# Shaping a minibinder against RQC P-site tRNA stabilizing factor

Our target was the RQC P-site tRNA stabilizing factor from Synergistales.

Target sequence: MAIRLDKFLKLARLVKRRTVAQEMVEAGAVRIDGRKVKPSSDVKVGSTLEVAFPRRLLVVEVLVDEEAVLKRRGCEPYRLIEDKRVNPETKLWDR

The starting binder, 77 residues long: HLSFDEQVEALARSPEARKEAADRAREAVDAAEGERRGDYYFLWIILWYLVQEAEKLSLDRRRKSARNALKIYEEIQ

The target's site had a nonpolar middle, including Val20, Met24, Ala27, Phe53 and Pro54. Around it lay basic Lys16, Arg17 and Arg55, and acidic Glu23 and Glu26. Every structure and every effect on binding here was computed, not measured. Each variant was compared with the parent sequence, meaning the best design up to that point.

## The central helix and its neighbours

We begin in the binder's third helix. With Gly38→Asp/Tyr49→Leu in place, the binder was predicted to bind far more tightly. Asp38 made a salt bridge to target Lys16, where glycine had no steady partner. Leu49 kept tyrosine's packing against target Met24 and Ala27, giving up Ala29 and a hydrogen bond to the Ala52 backbone. Either mutation could have been responsible, and both entered the parent sequence.

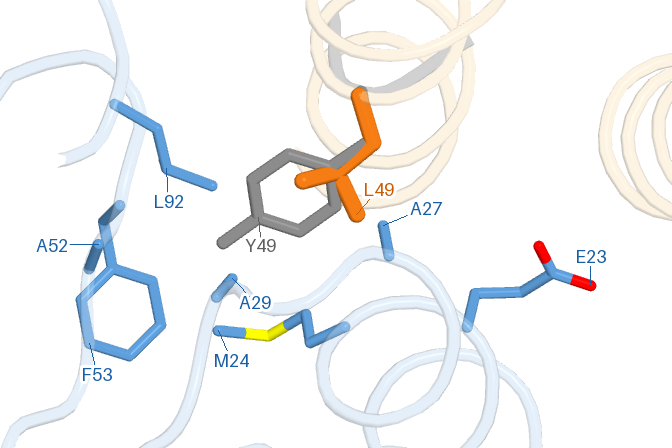
Tyr49→Leu near target Met24, Ala27 and Ala29, with the old side chain gray, the new one orange and target residues blue. These views use one predicted model apiece and draw its polar contacts as dashes; the discussion ignores those that don't recur across predictions.

The sequence containing Arg61→Gln bound more loosely in the prediction. From the fourth helix, arginine had formed a salt bridge with target Glu23 and rested against Glu26. Neutral glutamine held neither, which may explain the loss.

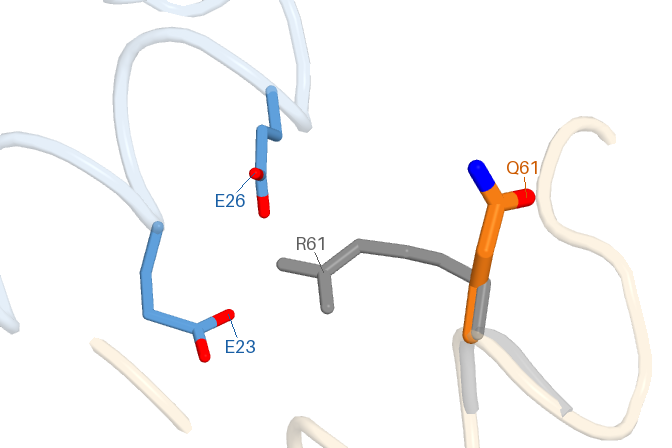
Arg61→Gln beside target Glu23 and Glu26.

For Ile45→Glu/Ile46→Ala, the computed effect was strongly unfavorable. In the third helix, Ile45 had covered target Val20, Met24 and Pro54, while Ile46 met Glu23. The variant could not be placed reliably, so its contacts are unknown, though burying a charge on that nonpolar patch would plausibly be costly.

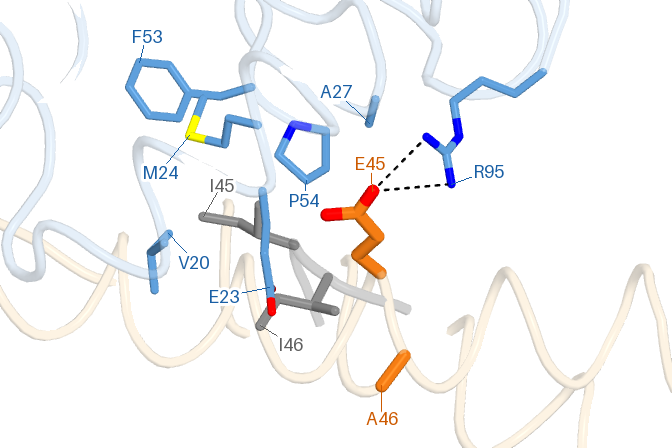
Ile45→Glu/Ile46→Ala with target Val20, Glu23, Met24 and Pro54.

## The charged rim

Once Arg26→Trp/Asp30→Tyr was introduced in the second helix, modelled binding was much weaker. Trp26 lay against target Arg55, removing a close pairing of positive charges, but Tyr30 lost aspartate's salt bridge to that same arginine. The two effects could not be separated.

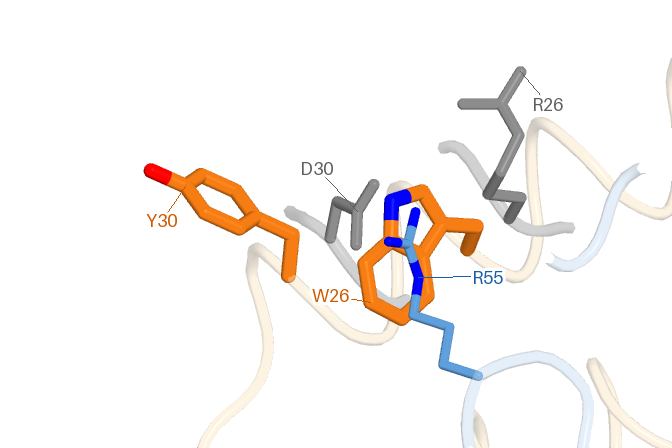
Arg26→Trp/Asp30→Tyr around target Arg55.

The variant carrying Trp44→Tyr/Asn68→Arg was predicted to bind far more loosely. In the third helix, tryptophan had spanned target Pro54, Arg55 and Pro88, whereas tyrosine reached only Pro54. In the fourth, Arg68 replaced a hydrogen bond to target Glu23 with a salt bridge. Neither mutation could be blamed alone.

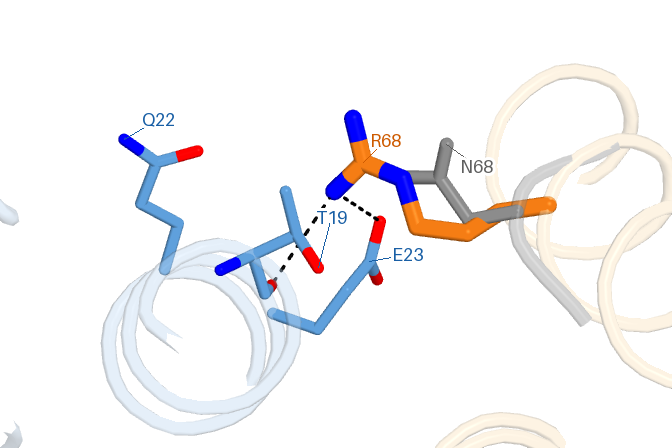
Asn68→Arg near target Thr19, Gln22 and Glu23.

Asp38→Ala was evaluated next, and the prediction was neutral. Alanine gave up the salt bridge to target Lys16, so that bridge appeared dispensable. The earlier gain may have come from Leu49, or from replacing a flexible glycine within a helix.

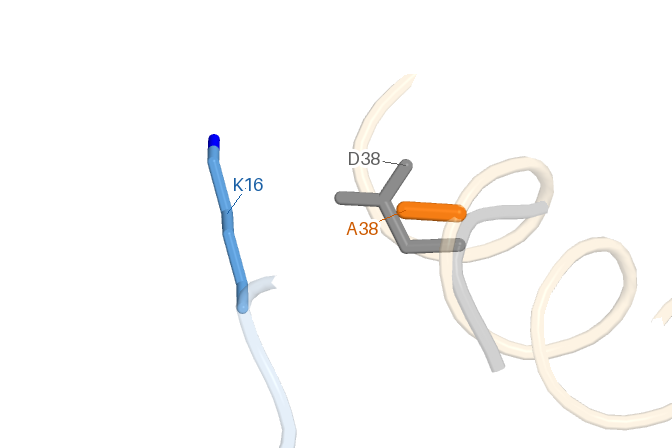
Asp38→Ala beside target Lys16.

With Arg26→Tyr, computed binding became much looser. Tyrosine packed against target Arg55 and hydrogen-bonded to it, seemingly an improvement on two neighbouring positive charges. But binder Asp30 lost its bridge to target Arg55, and binder Tyr41 left target Pro54. An aromatic ring here may have disturbed its neighbours.

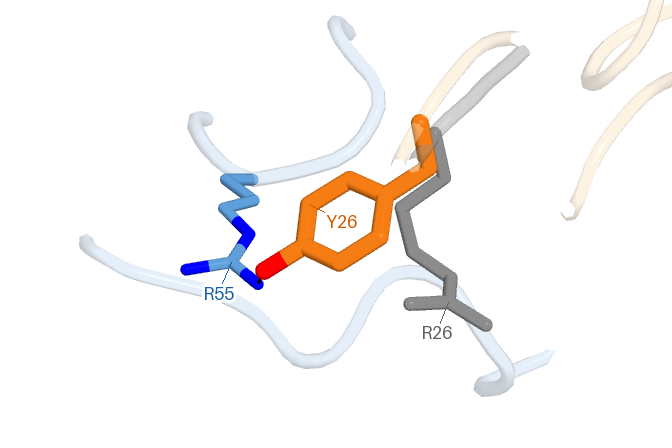
Arg26→Tyr beside target Arg55.

The sequence containing Asp38→Lys bound with essentially unchanged predicted tightness. The salt bridge to target Lys16 gave way to a like-charge pairing, suggesting again that charge mattered little at this position. The parent sequence kept Asp38.

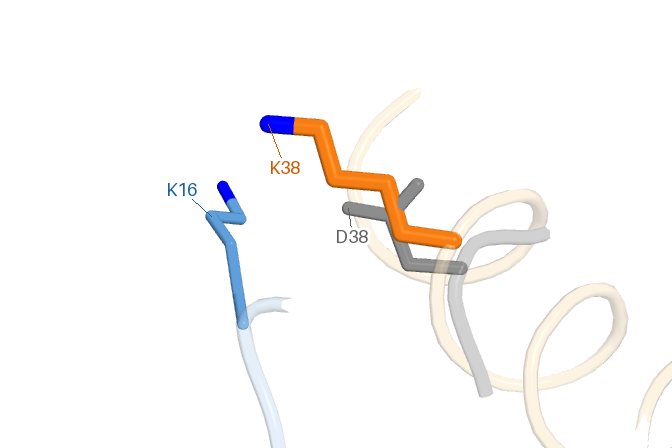
Asp38→Lys near target Lys16.

The computed verdict on Lys19→Thr/Arg26→Met was unfavorable. In the second helix, Thr19 lost lysine's glancing contact with target Glu89, and Met26 only brushed target Arg55. Once more, a variant that removed the apparent repulsion fared worse, and these sparse contacts did not say why.

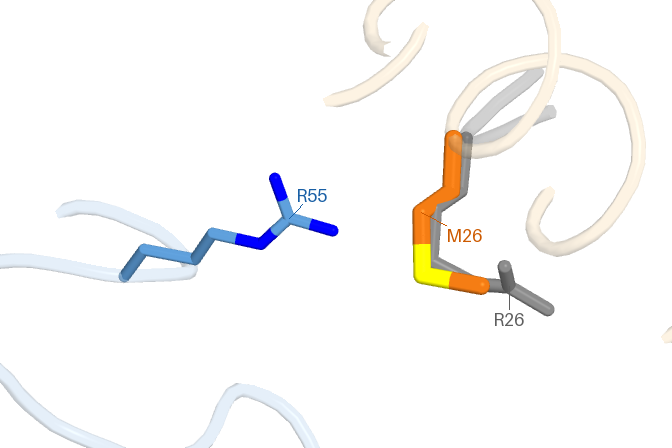
Arg26→Met next to target Arg55.

Given Glu53→Ala/Arg61→Gln, the binder was expected to bind about as before. Ala53, in the third helix, retained target Ala27 but lost Leu92, while Gln61 again let go of target Glu23 and Glu26. Since Arg61→Gln alone had hurt, alanine apparently compensated, perhaps by suiting those nonpolar surroundings better than glutamate. Neither mutation was kept.

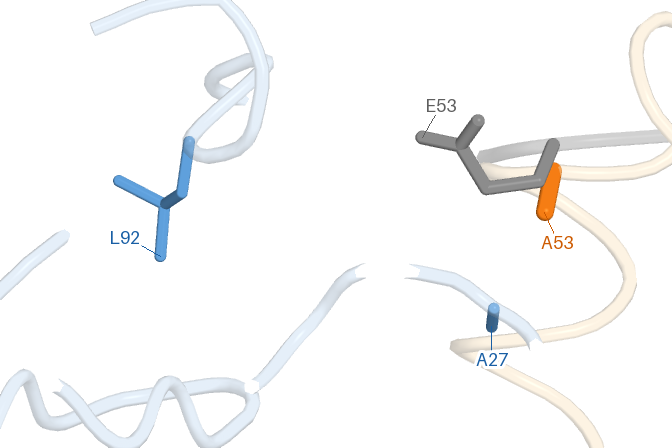
Glu53→Ala with target Ala27 and Leu92.

## The nonpolar patch and the adjoining basic loop

The Ile45→Gln variant bound far more loosely in the model. Glutamine still touched target Val20 and Pro54, and exchanged Met24 for Phe53. Notice that touching a surface need not mean suiting it: a polar amide probably paid to shed its water where isoleucine had been readily buried.

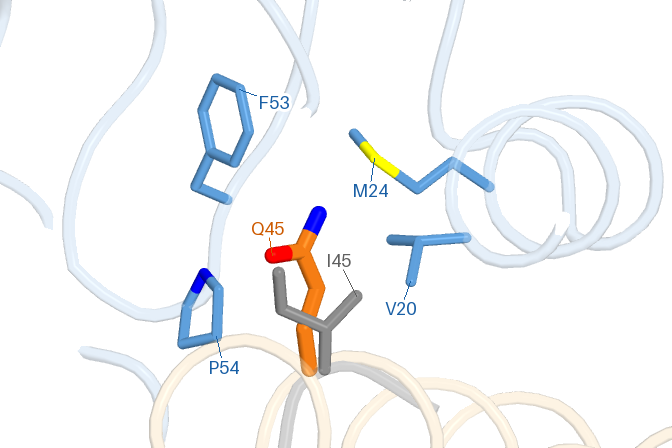
Ile45→Gln among target Val20, Met24, Phe53 and Pro54.

For Phe42→Asp, in the third helix, the predicted effect was favorable. Phenylalanine had leaned on target Lys16, Arg17 and Val20. Aspartate stayed against the latter two and added both a salt bridge to Arg17 and a hydrogen bond to its backbone. An acid seemed the better match for this basic loop, and Asp42 joined the parent sequence.

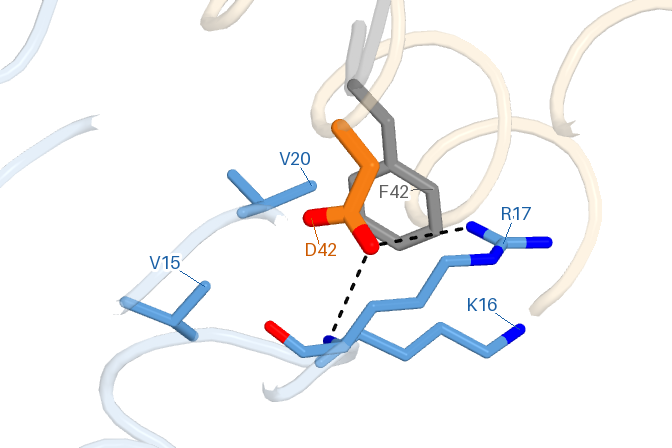
Phe42→Asp facing target Lys16, Arg17 and Val20.

Once Asp42→Phe/Ile46→Val was applied, modelled binding weakened. The restored phenylalanine traded the polar bonds to target Arg17 for packing alone, while Val46 touched target Val20 and Glu23 just as isoleucine had. Given the preceding variant, the reversal at binder position 42 was the likelier cause.

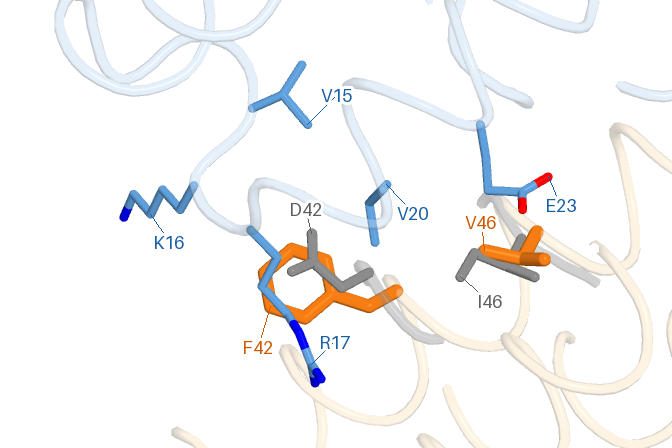
Asp42→Phe/Ile46→Val with target Lys16, Arg17, Val20 and Glu23.

## Along the third and fourth helices

The sequence containing Asp39→Glu/Asn68→Arg was predicted to bind about as tightly as the parent sequence, which stayed in place. Glu39 only grazed target Lys16 and Arg17, where aspartate had bridged both. Arg68 exchanged asparagine's contacts with target Thr19 and Glu23 for salt bridges to Glu23 and Glu26 and a hydrogen bond to Gln22. Gains and losses may have cancelled, or both may have been small.

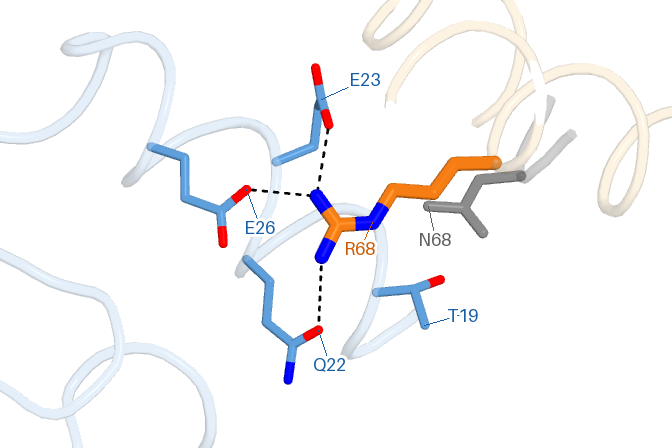
Asn68→Arg among target Thr19, Gln22, Glu23 and Glu26.

Ile46→Lys/Glu53→Pro came out as unfavorable in the computation. Lys46 remained against target Val20 and turned packing with Glu23 into a salt bridge. Pro53 lost glutamate's contact with target Trp93, and binder Gln52 lost hydrogen bonds to the target backbone at Pro88 and Thr90. Proline may have distorted the helix, though its effect was not isolated.

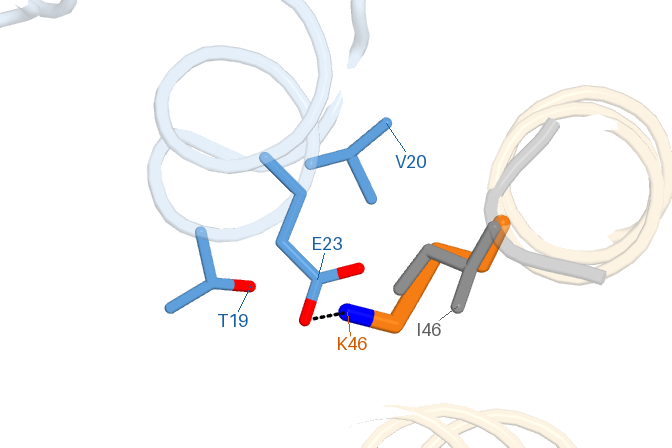
Ile46→Lys near target Thr19, Val20 and Glu23.

With Asp39→Leu/Glu53→Val in place, the binder was predicted to hold the target more tightly. Leu39 surrendered salt bridges to target Lys16 and Arg17 and merely skimmed Arg17, while binder Asp38 regained its bridge to Lys16. Val53 settled against target Ala27 instead of Trp93. That fitted the earlier hint that a small nonpolar residue suited this spot, but the credit belonged to the pair, and both were carried forward.

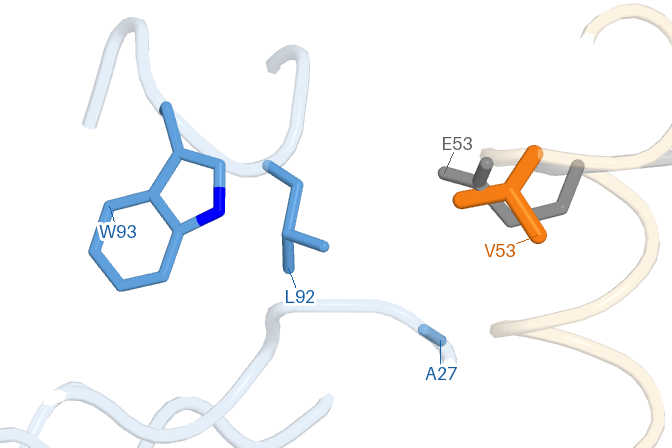
Glu53→Val with target Ala27, Leu92 and Trp93.

The variant bearing Trp44→Tyr/Ser65→Ala showed about the same computed affinity and was not retained. Tyr44 again kept target Pro54 while losing Arg55 and Pro88, and Ala65 lacked serine's hydrogen bond to target Glu23. Tyr44 and Arg68 had now each been tolerated apart, so their earlier large loss may have depended on their combination or on that older parent sequence.

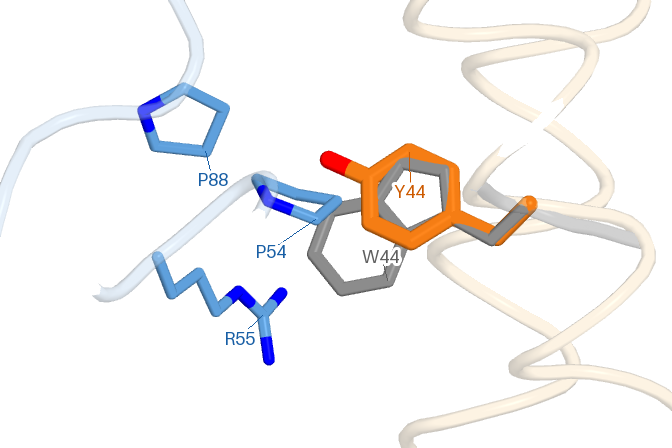
Trp44→Tyr beside target Pro54, Arg55 and Pro88.

## The whole interface

The best design carried Gly38→Asp/Asp39→Leu/Phe42→Asp/Tyr49→Leu/Glu53→Val. It was predicted to bind far more tightly than the start, with a confidently modelled interface.

Final sequence: HLSFDEQVEALARSPEARKEAADRAREAVDAAEGERRDLYYDLWIILWLLVQVAEKLSLDRRRKSARNALKIYEEIQ

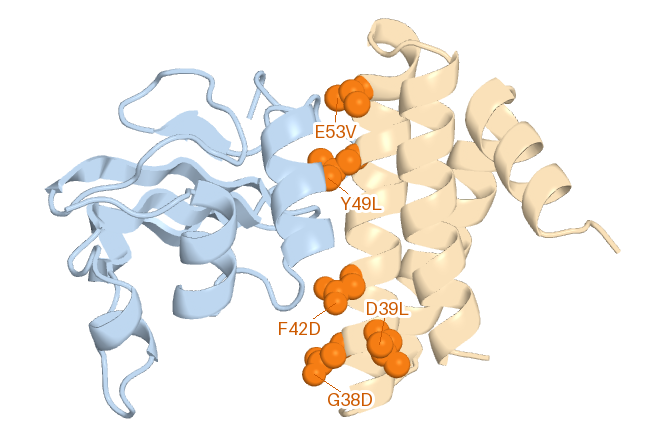
The final complex, with the target pale blue, the binder pale orange and side chains that differ from the start as orange spheres.

So what did this target want? The predictions favored a nonpolar face on the binder's third helix, most clearly Ile45 over target Val20, Met24, Phe53 and Pro54, accompanied by binder Ile46, Leu49 and Val53. Next to that face, they favored an acid at binder position 42, opposite target Arg17. Binder Trp48 and Gln52 supplied packing and backbone hydrogen bonds around target Pro88 and Leu92, although neither was varied.

At the rim, the predictions favored keeping binder Arg26 and Asp30 near target Arg55 and, less firmly, binder Arg61 against target Glu23 and Glu26. Charge at binder position 38 mattered little. They argued against polar residues at binder position 45, aromatic rings at 26 and possibly proline at 53, and they showed that an extra salt bridge or hydrogen bond was no guarantee of a better design.